Student: Which surface of the target, a YdhG-like domain-containing protein from Nocardia wallacei, does this 63-residue minibinder cover?

Target: MDQDPIKTFLDGLTPQTRPVAERAVAVIATHRRFDAGIRWRQLTFAVDNDFDHWICAVAATANRVSVAFHFGALLDDHRNVFDKATAKFVRRISAESAHDIDGEAIDDLLAQAVTALPRFREATSR

Starting binder: RSALDRLADDAMNRLADSGADWGDIDAFRVAFRAAVASRGMSLDDPRVRRVFRRLADMYFGDP

In silico complex, binder last:
Amino acid sequence: MDQDPIKTFLDGLTPQTRPVAERAVAVIATHRRFDAGIRWRQLTFAVDNDFDHWICAVAATANRVSVAFHFGALLDDHRNVFDKATAKFVRRISAESAHDIDGEAIDDLLAQAVTALPRFREATSR
Amino acid sequence: RSALDRLADDAMNRLADSGADWGDIDAFRVAFRAAVASRGMSLDDPRVRRVFRRLADMYFGDP
């Protein structure tokens, strides 16, 4: 059970990916105070402790960092940062360096996600 | 937590531990089969197949 999941996640990263993930986390944490936890080896951010409908998650694989938006398909990707995807809801941003993290895009997407959360809950309630 | 919920988490954790790309459905299929086998479950069970399909559709997409 993590008492500080952000620190735990970041401390576990390689020197190559840690600064990239730190940039993404800085953007997310500055946007608002989310609930944070580790799920599926990802640093997962939620509101109302609702990790079934998490907002976004940060992961690191190989030499890349991923920021996943659980219901990214419901959001307007104004700055065109999402990877191509056919998943029903999830959309991801891939970054190999801190320069690849578009803070304005993530901030906008987070604001939209918090607003859209009730729609996602209704769409997946069953 | 149900056994099927634990299967789902096990499969996602295995995918994460494999180092595969997060959208890689083929890597997910491998991870899922390993999780099923390790838990003594069977892909012949329609509830197990439904877990696979739900995760695949929600997080990976491509049929």

Tutor: Mostly strands and loops, where aromatic and basic side chains mingle. The binder's first helix lies against target R39, W40 and R41, the following loop reaches target R64 and R92, and the third helix meets target H70, K88 and F89. Structures and outcomes alike come from computer prediction, with nothing measured in a lab. Each step is compared with the baseline, the best design so far.

Student: Binder Y59 rests against target W40, H70 and V90 and hydrogen-bonds to H70, while binder D62 grazes target T86. Does Y59→F with D62→N help, hurt or do neither?

Tutor: It is predicted to hurt. F59 keeps target W40 and V90 and adds W54, but loses H70 and a backbone bond to R92. N62 has no stable contact. The missing hydroxyl may be responsible, though two things change together.

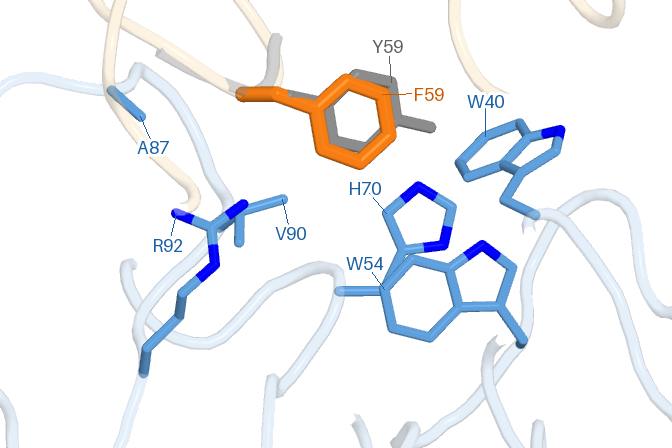
Y59→F near target W40, H70 and V90, with the old side chain gray, the new one orange and target residues blue. The close-ups each come from a single predicted structure, whose polar contacts are dashed; the text counts only contacts that most of the models share.

Student: Binder N13 and A16 both lean on target R41. Would N13→D with A16→I strengthen binding?

Tutor: No, predicted binding weakens greatly. The binder cannot be placed reliably, so there are no new contacts to interpret. Isoleucine might crowd a spot that suits alanine, but either substitution could be responsible.

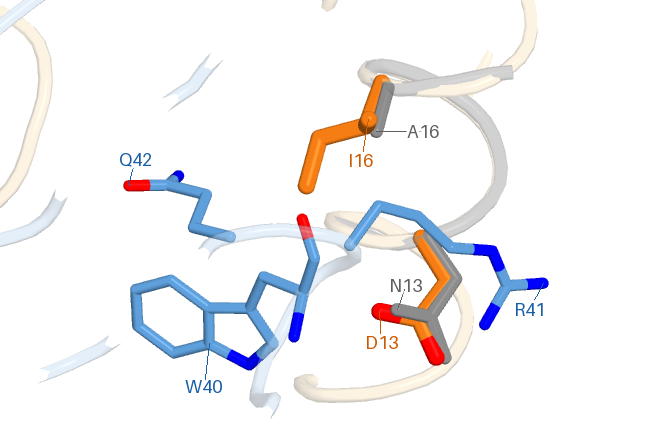
N13→D and A16→I overlaid on the baseline pose, beside target W40, R41 and Q42.

Student: Take D62→E alone, at the loop residue grazing target T86. Better, worse or a tie?

Tutor: A predicted tie. E62 makes a backbone hydrogen bond to T86, and its longer side chain seems to add little.

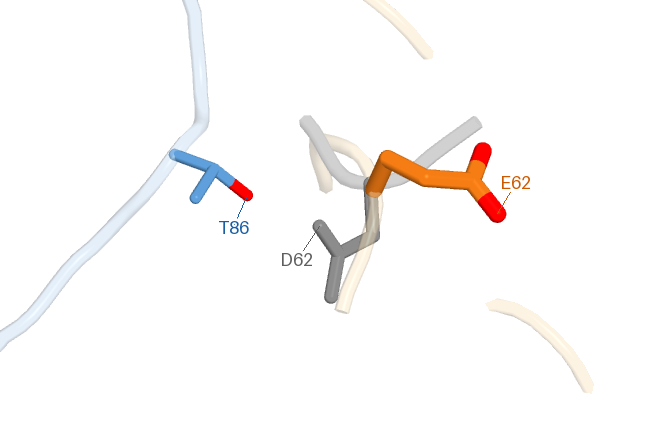
D62→E beside target T86.

Student: Binder M58 nestles against target F89 and F120, and binder Y59 against target W40, H70 and V90. How would you rate M58→E with Y59→R?

Tutor: The pair hurts badly in the prediction, and no reliable arrangement emerges. Charged side chains probably suit this largely nonpolar patch poorly, since taking them out of water is costly.

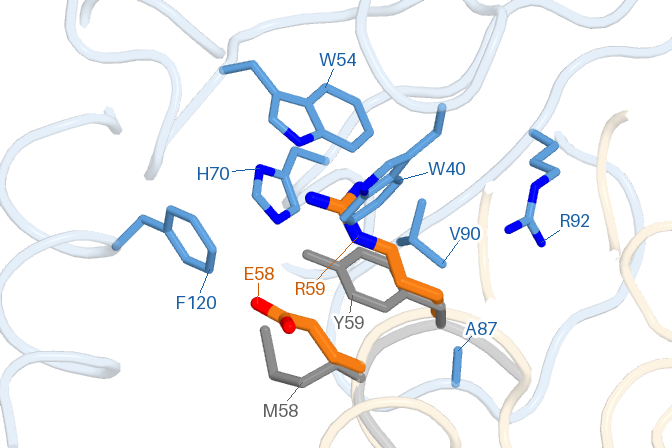
M58→E and Y59→R overlaid on the baseline pose, near target W40, H70 and F120.

Student: Binder A3, in the first helix, has no lasting contact, and D62 skims target T86. Would A3→E with D62→E tighten binding?

Tutor: No, it is expected to stay about the same. E3 finds no partner, and E62 again makes its backbone bond. Binder R54 comes near the like-charged target R126, without evident net cost.

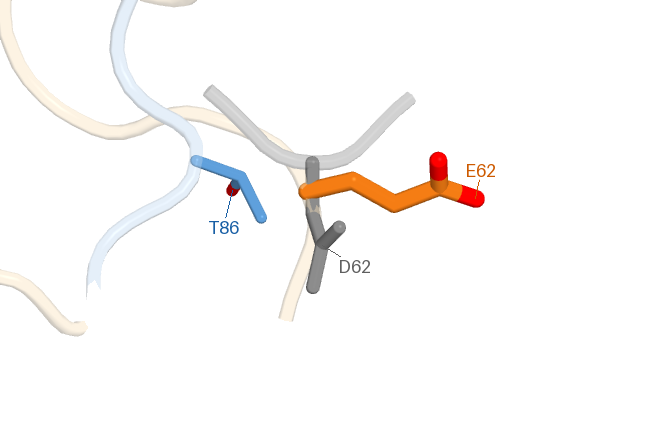
D62→E next to target T86.

Student: Binder D9 forms a salt bridge with target R39 and a hydrogen bond with target W40. How would you tag D9→F?

Tutor: Far worse, as modelled. The ring touches both residues but can make neither polar interaction, which likely explains the drop. Farther away, binder M58 loses target F120, and binder Y59 stops packing against target H70.

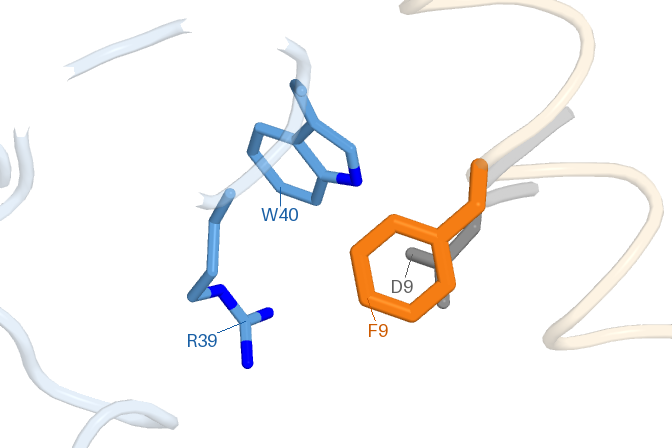
D9→F beside target R39 and W40.

Student: Binder M12 lies against target W40, and G23, in the binder's loop, just reaches target R92. Does M12→I with G23→W help or hurt?

Tutor: It is predicted to hurt greatly. I12 touches target W40 and R41, and W23 target S66 and R92. However, binder W22 loses target R92, and binder M58 loses target F89 and F120. The new shapes may unsettle existing packing, though neither is tested alone.

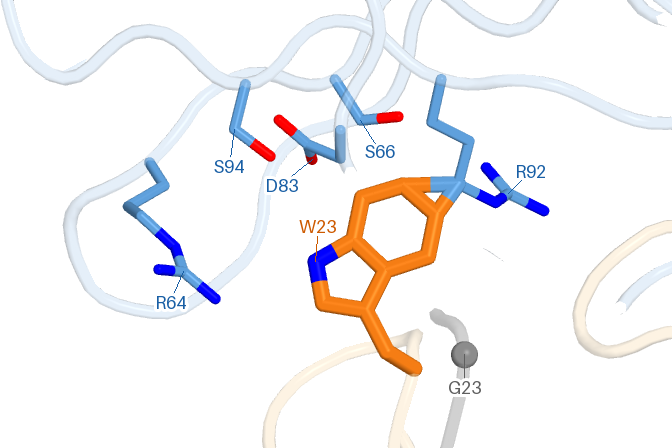
G23→W near target R64, S66 and R92.

Student: Binder D57 bonds backbone to backbone with target K88, and Y59 hydrogen-bonds to target H70. With D57→E and Y59→F, would binding get stronger?

Tutor: No, it is predicted to weaken. E57 keeps the backbone bond, but F59 loses target H70 and V90, and binder M58 loses target F120. Both variants carrying F59 lose H70 and fare worse, suggesting that the tyrosine hydroxyl matters.

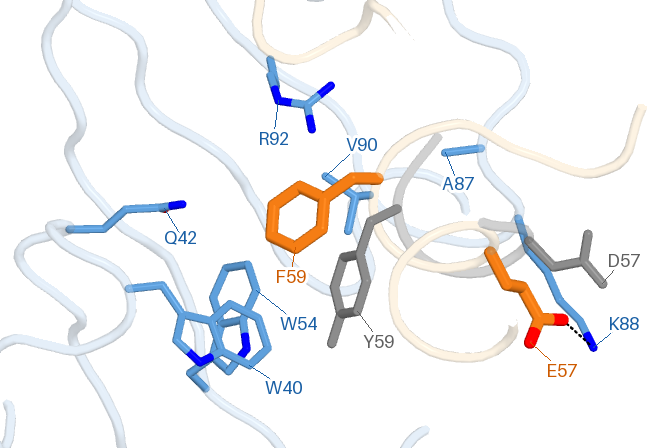
D57→E and Y59→F near target W40, K88 and R92.

Student: What about A3→E alone, where the alanine has no target partner: better, worse or tied?

Tutor: Tied, by prediction. Binder N13 gains a hydrogen bond to target R41, but E3 stays out of the interface, probably why it is tolerated.

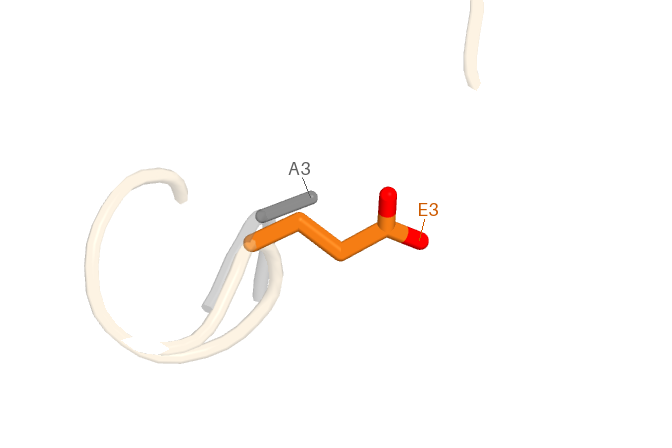
A3→E, with no target residue close enough to draw.

Student: Binder A8, also in the first helix, likewise lacks a lasting contact. How does A8→T rate?

Tutor: It is predicted to help, and T8 joins the baseline. The threonine brushes target W40, and binder W22 now packs against W40 too. A snugger fit around that ring is plausible, though such light contact explains little.

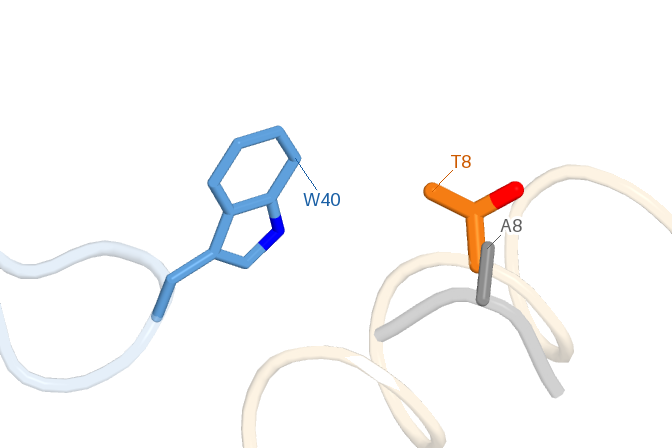
A8→T beside target W40.

Student: In the binder's tail, G61 skims target T86 and A87, and D62 now has a backbone bond to T86. Would G61→D with D62→E strengthen binding?

Tutor: Yes, predicted binding strengthens, and both carry forward. D61 sits against target A85 and hydrogen-bonds to the backbone of T86 and A87, while E62 keeps its bond. Aspartate readily accepts bonds from backbone NH groups, and D62→E alone is neutral on the earlier baseline, so D61 is the likelier contributor.

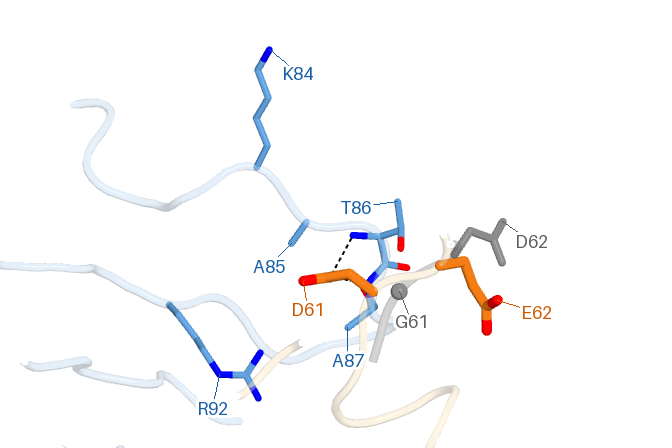
G61→D and D62→E along target A85, T86 and A87.

Student: Binder D17 forms a salt bridge with target R41, and D61 holds that target loop. Is D17→E with D61→T better, worse or a tie?

Tutor: Far worse in the prediction. E17 keeps the bridge, although binder N13 slips off R41. Binder T61 touches target A85 and T86 without aspartate's hydrogen bonds. Their loss is a likely cause, but E17 may share the blame.

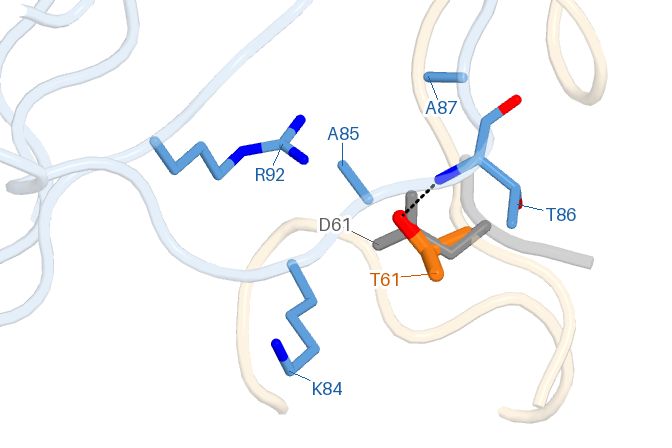
D61→T near target A85, T86 and A87.

Student: Binder W22 covers target Q42, A59 and R92, while D17 pairs with target R41. How do you rate D17→T with W22→Y?

Tutor: The prediction says it hurts. T17 touches R41 without a salt bridge, and binder N13 loses its packing there. Y22 keeps target Q42 and A59 but trades R92 for target T61. Either the lost charge or the smaller ring could matter.

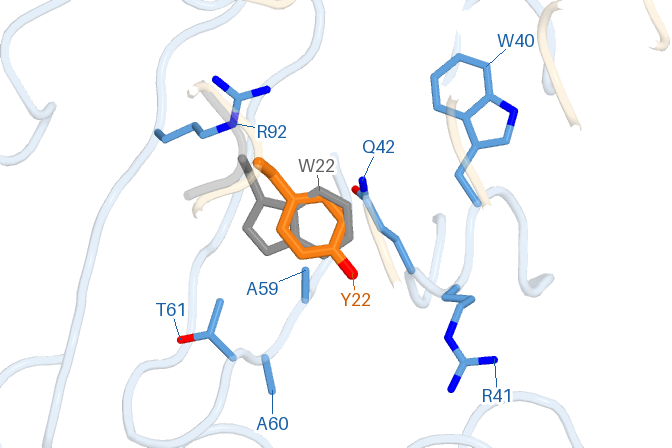
W22→Y near target Q42, A59, T61 and R92.

Student: G19, in the binder's loop, lightly touches target T61. Would G19→Y make binding stronger?

Tutor: No, it is expected to weaken. Y19 finds no stable partner, so contacts offer little explanation. Perhaps the loop needs glycine's backbone freedom.

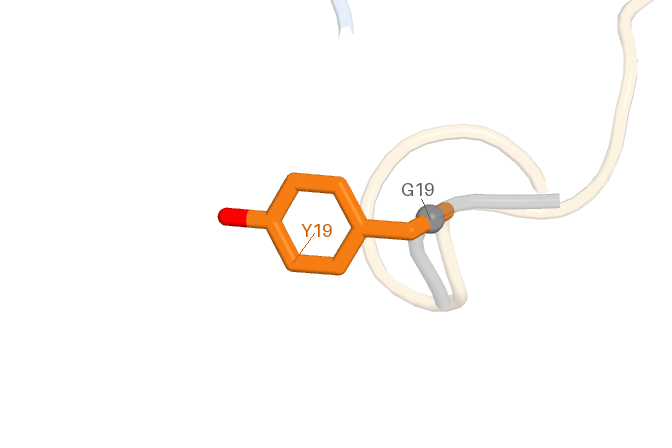
G19→Y, with no target residue near enough to show.

Student: Binder L15 has no lasting contact, and W22 lies on target Q42, A59 and R92. Which tag fits L15→R with W22→E?

Tutor: Better, as computed, and both enter the baseline. R15 grazes target Q42. E22 packs against target A59 and R92 and hydrogen-bonds to target S66. An acid may suit these basic surroundings, but this step cannot divide the credit.

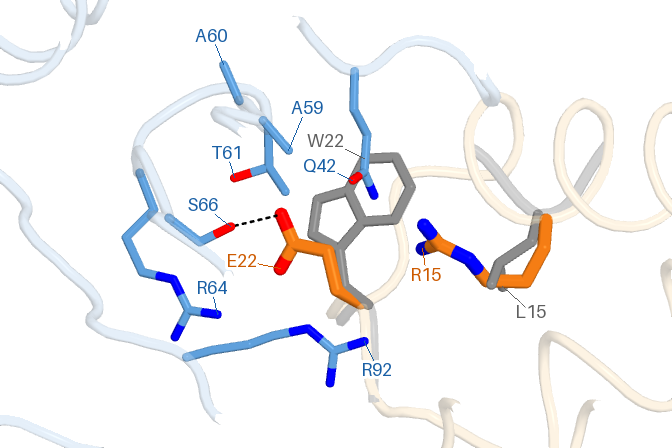
L15→R and W22→E near target Q42, A59, S66 and R92.

Student: Binder E22 now bonds to target S66, and D61 to the backbone of target T86 and A87. Does E22→Y with D61→R help, hurt or do neither?

Tutor: It is predicted to hurt severely. Y22 touches target A59, S66 and R92 without the hydrogen bond. R61 makes only a backbone-to-backbone bond with target T86, and binder E62 loses its own bond there. This again points to aspartate at 61, without isolating it.

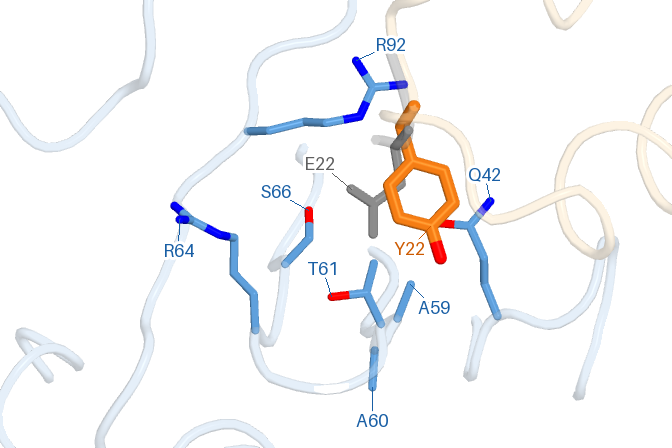
E22→Y near target A59, S66 and R92.

Student: Binder A3 is free of the target, while E22 meets target A59, S66 and R92. Would A3→E with E22→W strengthen binding?

Tutor: No, predicted binding stays about the same, so the baseline stands. E3 remains free, and W22 spreads over target A59, A60, T61, S66 and R92. Broader packing may offset the lost hydrogen bond. The tie also hints that R15 contributes to the earlier gain.

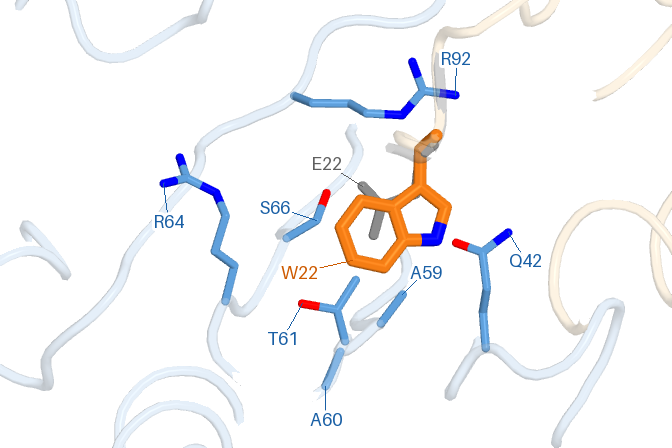
E22→W near target A59, A60, T61, S66 and R92.

Student: Which design comes out best overall?

Tutor: The one carrying A8→T, L15→R, W22→E, G61→D and D62→E. It is predicted to be far better than the start, with a confidently modelled interface.

Final binder: RSALDRLTDDAMNRRADSGADEGDIDAFRVAFRAAVASRGMSLDDPRVRRVFRRLADMYFDEP

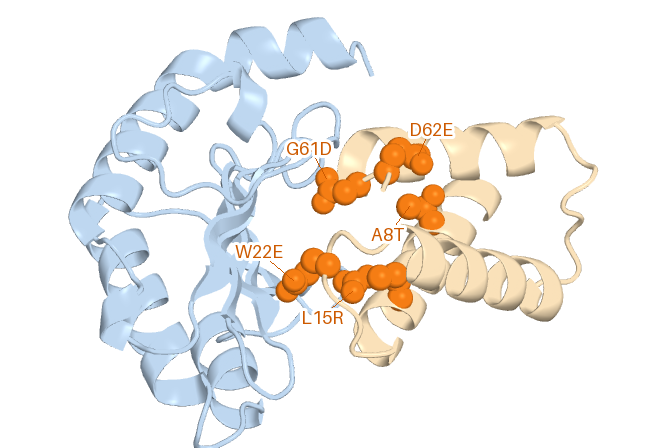
The whole final complex, with the target pale blue, the binder pale orange and side chains that differ from the start as orange spheres.

Student: So what does this target want from a binder?

Tutor: The predictions favor nonpolar packing bordered by well-placed acids. Binder M12 and Y59 meet target W40, Y59 also hydrogen-bonds to target H70, and binder M58 covers target F89 and F120. Binder D9 bonds to target W40, binder D17 and D21 pair with target R41 and R64, and binder D61 holds the target backbone at T86 and A87.

They also favor threonine at binder position 8 and, alongside arginine at 15, either glutamate or tryptophan at 22. Positions 3 and 62 tolerate glutamate. They disfavor phenylalanine at 9 and tyrosine at 19. Less certainly, because those substitutions come in pairs, they argue against charging 58 and 59, removing the hydroxyl at 59, replacing D61, or reshaping the binder at 12, 13, 16 and 23.